# Reading a minibinder interface on a Rhizobium DUF2591 protein

The target, a DUF2591 domain-containing protein from Rhizobium, possibly shown only in part: MNIVDVIKDLNSANEGTRVLDEQLAQLLGWARRTKSLSDVSKGEKKAKEPWHSGDSPDPRKVPFYTSNLGHAFQFAEELCPRARLGSSWEDRRGSARINDDRYVQAATPQIALCIAALMTAMRGGLFSQPSS

The starting 74-residue binder: MKKIKTYFNRVEVNDKEKLDEIIQEAYLKARKRGASFTITLKPSDDPDVKYVLDLEYKDGDGPLEIDLEELKRR

Co-folded model of the target and the binder:
């Protein structure tokens, strides 16, 4: 898991994407389920969400963390429980702040909040070392 | 100099799914009007309320109207 590369990708994004959403989900412990033969049935468009959260056996759709602001707050709350979470849009730029941390700026409020949550979690030791 | 007013709404929410819907609706309405906004979410000191959501927005065209009863009802 490479949180710094995810932050770099978020910083350079102009809009939210499902690739970014999946990277954020992986940092929360979501896992991609191994495809079964029924999942690759002939002629079906791959529209399924083959992820599941942590220990849960139920498949779940990855939230739209980087394009839905409610989902971005969900991401931040999962990483930073009981924190004060703020996100702003002004002058065509997003910003975010968690507790009394420094402001984070990004292309959208969703992306800024996701970056802020990751940075705050890193300072709290949640992703502390490559060896851990 | 453009005249800009600041508007505030505070919403107390227990239902996490409805919280997400309220936040997204506020965002979409503010973006549609071109309004600047700040949305703040914090835990509540009231044991009967899990979350406090503060909606602050700046707009020269008046307040953003969000039908919270419709969103809470679904």
């Amino acid at each position: 898991m490479n949180i710094v590369d995810v932050i770099k990708d978020l910083n350079s994004a102009n809009e939210g994407t499902r690739v970014l959403d999946e990277q954020l989900a992986q940092l929360l412990g979501w896992a991609r389920r191994t495809k079964s033969l029924s999942d690759v049935s002939k002629g079906e468009k791959k529209a399924k969400e083959p992820w599941h959260s942590g220990d849960s056996p139920d498949p779940r759709k990855v939230p739209f963390y980087t394009s839905n602001l409610g989902h971005a707050f969900q991401f931040a709350e999962e990483l930073c429980p009981r924190a004060r979470l703020g996100s702003s849009w002004e002058d065509r730029r997003g910003s975010a702040r968690i507790n009394d941390d420094r402001y984070v700026q990004a292309a959208t409020p969703q992306i800024a909040l996701c970056i802020a949550a990751l940075m705050t979690a890193m300072r709290g030791g949640l992703f502390s070392q490559p060896s851990s | 100099m453009k005249k800009i007013k600041t508007y505030f709404n505070r919403v107390e929410v227990n239902d996490k799914e409805k919280l997400d819907e309220i936040i997204q609706e506020a965002y979409l309405k503010a973006r549609k009007r071109g309004a600047s906004f700040t949305i703040t979410l914090k835990p509540s000191d009231d044991p009967d309320v899990k979350y406090v959501l503060d909606l602050e927005y700046k707009d020269g065209d008046g307040p953003l109207e969000i039908d919270l009863e419709e969103l809470k009802r679904r």

The target site combines a helical face (L69, G70, F73, Q74, E77), a strand (L85 to E90), and neighbouring residues including N68, R82, R84, P109 and Q110. The binder lays its first helix against the helical face and pairs its second strand with the target's strand.

All structures and binding effects here come from computation, not experiment. Each variant modifies the incumbent, the best design so far, and is compared with it. Changes always refer to binder residues.

## 1. K16P, I23R, F37Y

Helical K16 forms a salt bridge with target E77, and I23 touches target L69, G70 and F73. Strand residue F37 contacts target L69, S88, W89 and P109. What happens when all three change?

Result: Computed binding drops sharply, leaving no reliable pose. Helix disruption by proline, buried charge from arginine or crowding by tyrosine's hydroxyl could each contribute.

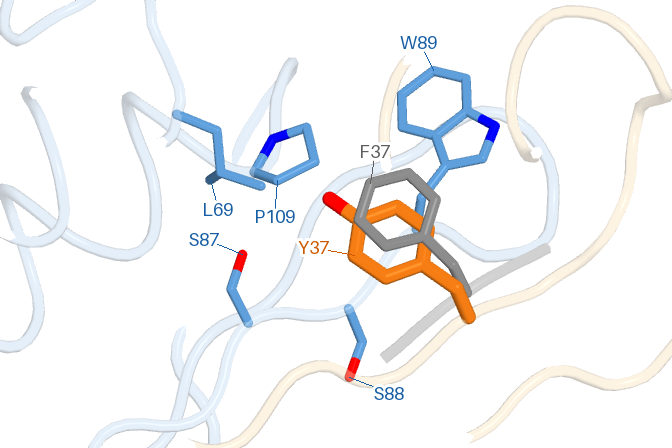
F37Y near target L69, W89 and P109, with the old side chain gray, the new orange and target residues blue. Here and below, any dashes link polar atoms that lie close in one sampled model; some don't hold up in repeat predictions, and the text doesn't count them.

## 2. E69N

Binder E69, in the second helix, makes no lasting target contact. Does its charge matter?

Result: The change is predicted to be neutral, and the incumbent stays. Asparagine is equally uninvolved at the interface.

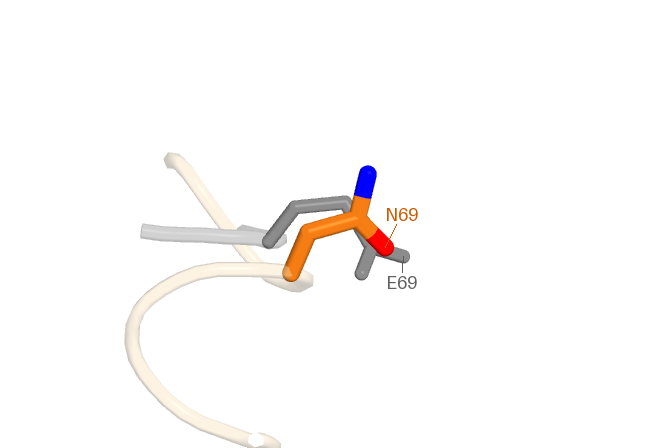
E69N, with no target residue close enough to draw.

## 3. I23W, T40M, K42Y

I23 meets the target's L69, G70 and F73, while strand residues T40 and K42 lie against its R84. Is there room for bulkier replacements?

Result: This variant is predicted to weaken binding greatly. W23 loses target G70, M40 trades target R84 for L85 and G86, and Y42 keeps R84. Binder Y27 also loses its hydrogen bond to target Q110, and F37 its contact with target P109. Tryptophan may push the helix away, though its effect is not isolated.

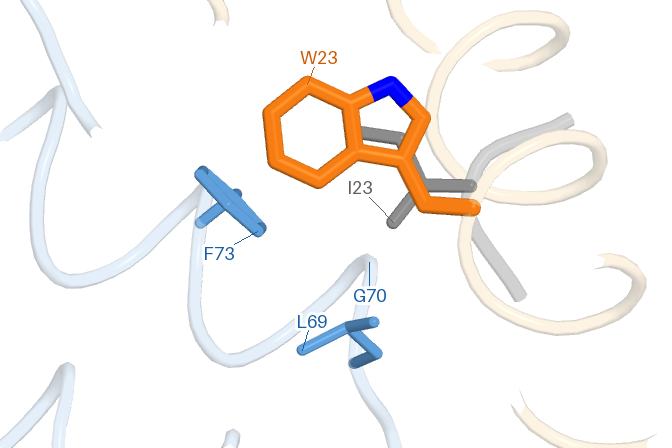
I23W beside target L69, G70 and F73.

## 4. K16Y, F37E

K16 pairs with target E77, and F37 nestles among target L69, W89 and P109. Can an aromatic ring and a charge trade places?

Result: The changes are predicted to destabilize the complex severely, and its arrangement becomes uncertain. Tyrosine cannot form the salt bridge, and glutamate probably suits the nonpolar patch poorly.

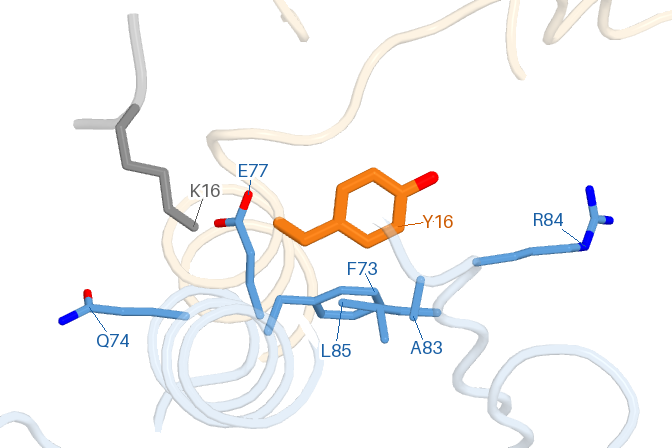
K16Y, laid onto the earlier pose, near target F73, Q74 and E77.

## 5. Q24N, Y27S, A35I

In the first helix, Q24 touches target N68 and hydrogen-bonds to target L69's backbone. Y27 contacts target L69, P109 and Q110, hydrogen-bonding to the last. Loop residue A35 grazes target W89. How does this reshaping fare?

Result: Computed binding hardly moves, so the incumbent remains. N24 preserves glutamine's contacts, S27 retains only target L69, and I35 still just brushes target W89. Tyrosine's reach seems dispensable, unless the other changes compensate.

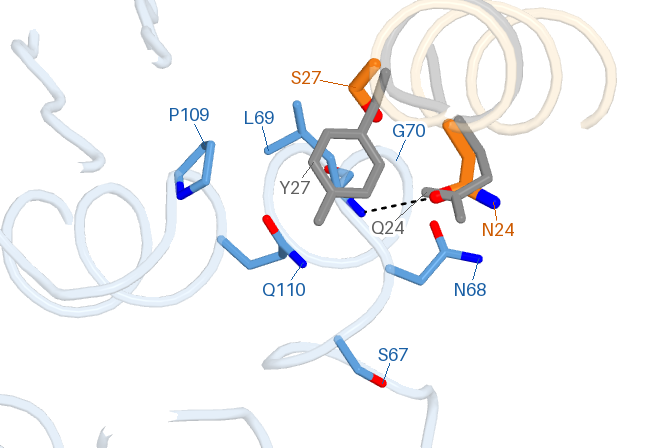
Q24N and Y27S near target N68, L69, P109 and Q110.

## 6. L41M, K42F

L41 rests on target F73 and L85, with a backbone hydrogen bond to L85. K42 touches target R84. What do methionine and phenylalanine offer?

Result: The pair is predicted to be neutral and is not kept. M41 retains target F73 and the backbone bond but swaps packing on L85 for E77. F42 stays against target R84, and binder D45 gains a salt bridge to target R82. Gains and losses may cancel.

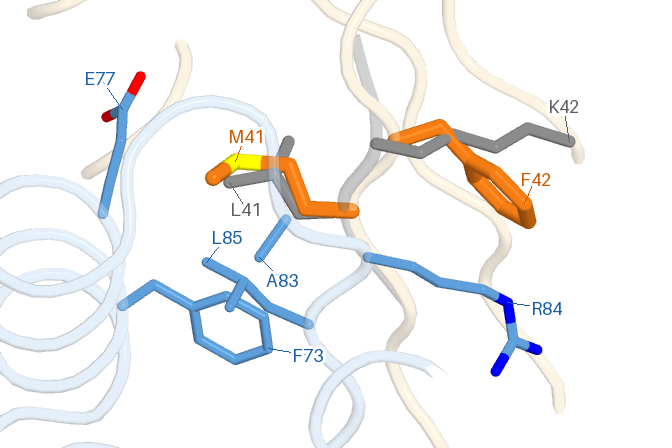
L41M and K42F near target F73, E77, R84 and L85.

## 7. Q24S, T40Y

Q24 reaches target N68 and the L69 backbone, while T40 touches target R84. What follows from shrinking one and enlarging the other?

Result: Computed binding goes down. S24 hydrogen-bonds to target N68 and the G70 backbone instead, and Y40 leaves target R84 for G86. Either rearrangement could be responsible, although variant 3 also paired a larger residue at 40 with loss of R84.

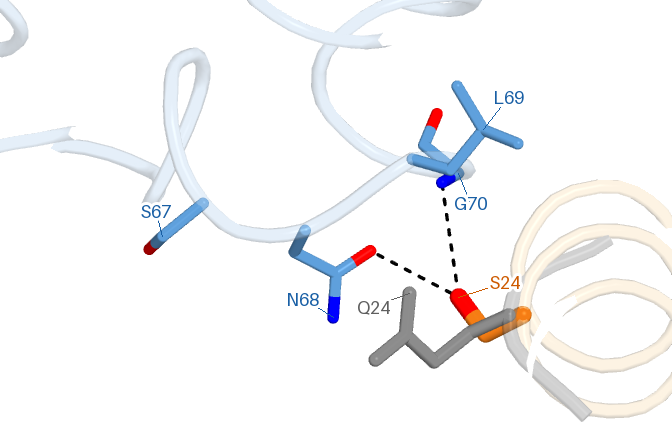
Q24S near target N68, L69 and G70.

## 8. L41F, K58T

L41 sits against target F73 and L85, and K58, on the third strand, only skims target E90. How do a ring at 41 and a shorter residue at 58 compare?

Result: They are predicted to weaken binding. F41 adds contact with target E77, while T58 has no persistent partner. Binder Y51 loses its packing and hydrogen bond with target E77, and Y27 its bond to target Q110. The rigid ring may crowd Y51 aside.

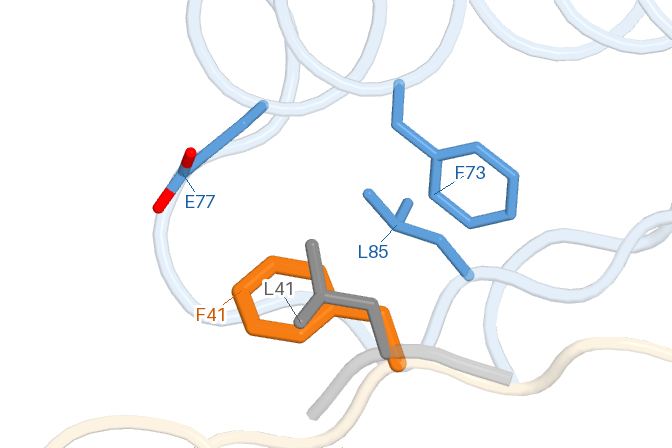
L41F beside target F73, E77 and L85.

## 9. D20L, F37Q

Helical D20 lies over target G70, and F37 meets target L69, W89 and P109. What if the first turns nonpolar and the second polar?

Result: The variant is predicted to be strongly deleterious, with no dependable binding pose. Every replacement of F37 so far shares this outcome, suggesting a need for its nonpolar ring, but each came with other changes.

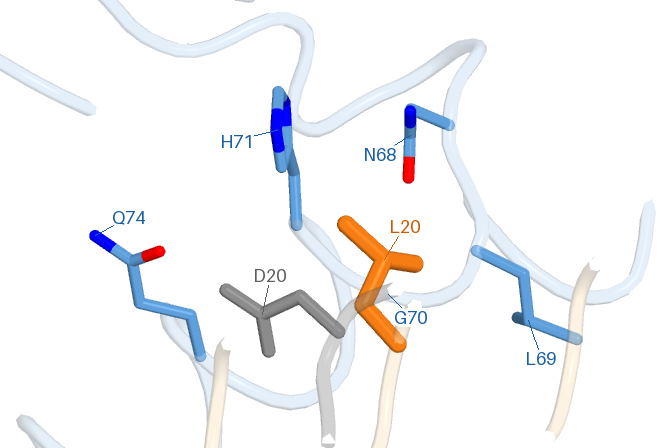
D20L, laid onto the earlier pose, near target G70, H71 and Q74.

## 10. K16R

K16 forms its salt bridge with target E77. Does a different positive side chain make a difference?

Result: Predicted binding is essentially unchanged, and lysine stays. R16 keeps the bridge and touches target Q74, while binder Y27 loses its bond to target Q110. Arginine appears to do much the same job.

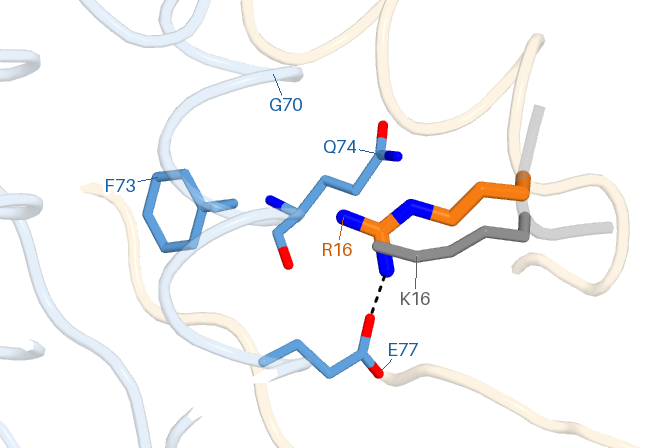
R16 replacing K16 near target Q74 and E77.

## 11. K16Q, D20N, K29I

Along the first helix, K16 pairs with target E77, D20 covers target G70, and K29 has no regular target partner. What does removing all three charges do?

Result: It is predicted to strengthen binding, making this the new incumbent. Q16 hydrogen-bonds to target E77 and touches Q74. N20 keeps target G70 and adds a hydrogen bond to Q74, while I29 stays out of contact. Amides may suit this polar edge because they cost less to bury than charges, but no single change can be credited.

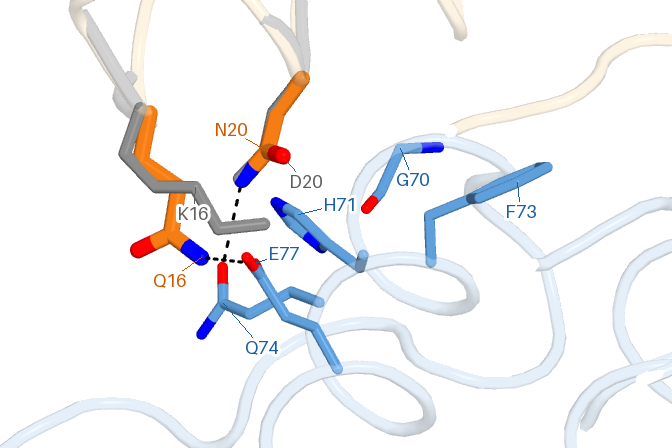
D20N and K16Q near target G70, Q74 and E77.

## 12. G60P

Loop residue G60 has no lasting contact with the target. Does stiffening this loop matter?

Result: Computed binding holds level, so glycine is retained. P60 makes no steady contact either, and the loop apparently accepts both.

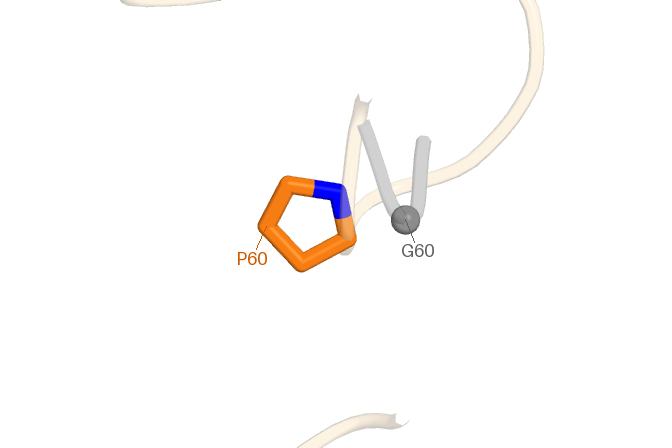
G60P, with no target residue near enough to show.

## 13. Y27F, L41F, K58R

Y27 hydrogen-bonds to target Q110, L41 touches target F73 and L85, and K58 brushes target E90. How does phenylalanine at 41 fare in this company?

Result: The combination is predicted to destabilize the complex. F27 keeps its packing without the hydrogen bond, F41 again reaches target E77, and R58 gains a salt bridge to target E90. L41F, shared with variant 8, is the likeliest cause, though both variants also lose the Q110 bond.

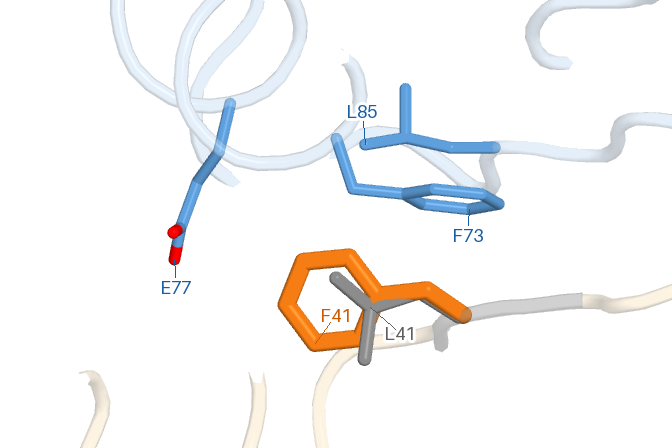
L41F among target F73, E77 and L85.

## 14. N20Q, I23V

N20 touches target G70 and hydrogen-bonds to Q74, while I23 contacts target L69, G70 and F73. Does adding a carbon to one and removing it from the other register?

Result: The predicted effect is neutral, and the incumbent stands. Q20 keeps asparagine's interactions and also packs against target Q74, while V23 has isoleucine's partners. Preserving the chemistry probably matters more here than exact length.

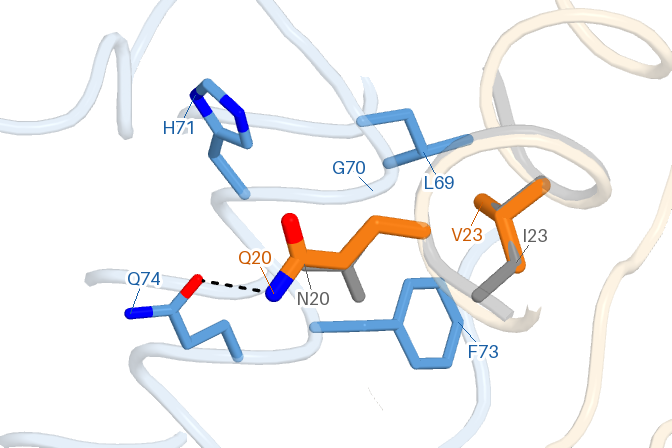
I23V and N20Q near target L69, G70, F73 and Q74.

## 15. A30L, E65I

Neither A30, in the first helix, nor loop residue E65 stays in touch with the target. What do larger hydrophobic surfaces do here?

Result: Computed binding goes up, and both changes join the incumbent. Neither new residue holds a target contact, and binder F37 loses its packing on target L69. The contacts do not explain the gain; better packing within the binder is one possibility.

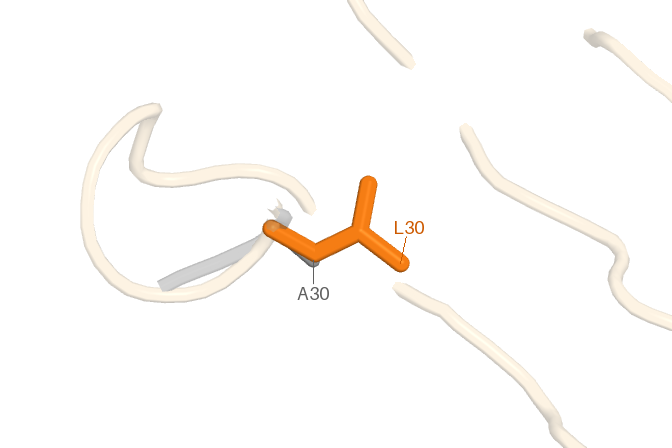
A30L, with no target residue within drawing range.

## 16. I4P

I4 lies in a loop near the binder's start, without steady target contact. What does proline do in this position?

Result: The change is predicted to be beneficial and is kept. P4 also lacks a target partner, so contacts offer no explanation, though proline might favor a useful loop shape.

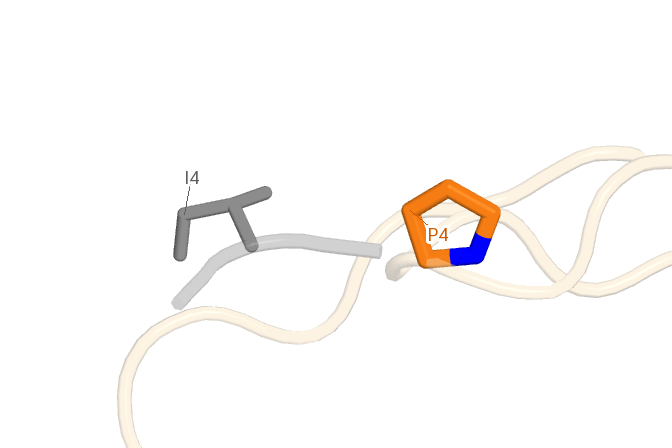
I4P, with the old binder laid onto the new pose and no target residue close enough to draw.

## What this target wants

Variant 16 is the best design, carrying I4P, K16Q, D20N, K29I, A30L and E65I: MKKPKTYFNRVEVNDQEKLNEIIQEAYLILRKRGASFTITLKPSDDPDVKYVLDLEYKDGDGPLIIDLEELKRR

Its modelled interface is confident, and its predicted binding is far stronger than the starting design's.

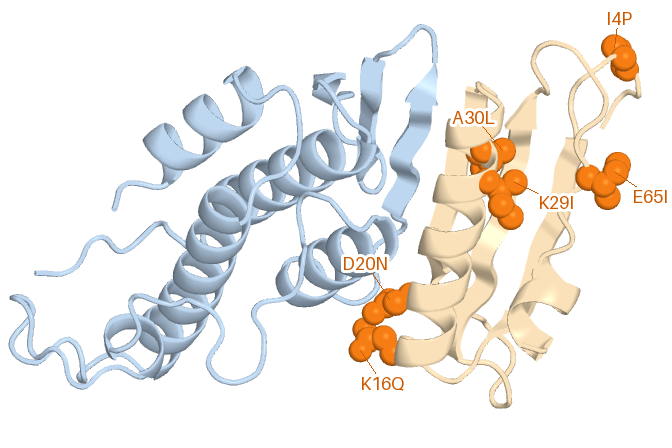
The final complex, with the target pale blue, the binder pale orange and side chains that differ from the start as orange spheres.

The predictions favor a binder strand whose residues 37, 39 and 41 make backbone hydrogen bonds with target W89, S87 and L85. Its preferred side chains are phenylalanine at 37 against target W89, isoleucine at 39 (never varied), and leucine or methionine at 41 against target F73. Binder T40 keeps contact with target R84, and Y51 with target E77.

On the binder helix, they favor amides at 16 and 20 facing target E77 and Q74, a compact aliphatic residue at 23 over target L69, G70 and F73, and an amide at 24 reaching the target L69 backbone. Positions 27 and 42 appear more forgiving. Changes away from the interface, such as proline at 4, can also improve computed binding.

The predictions discourage polar replacements at 37, charge or bulk at 23, proline or tyrosine at 16, large residues at 40 and phenylalanine at 41, though all were tested only alongside other changes. Added contacts, even salt bridges, do not guarantee stronger predicted binding.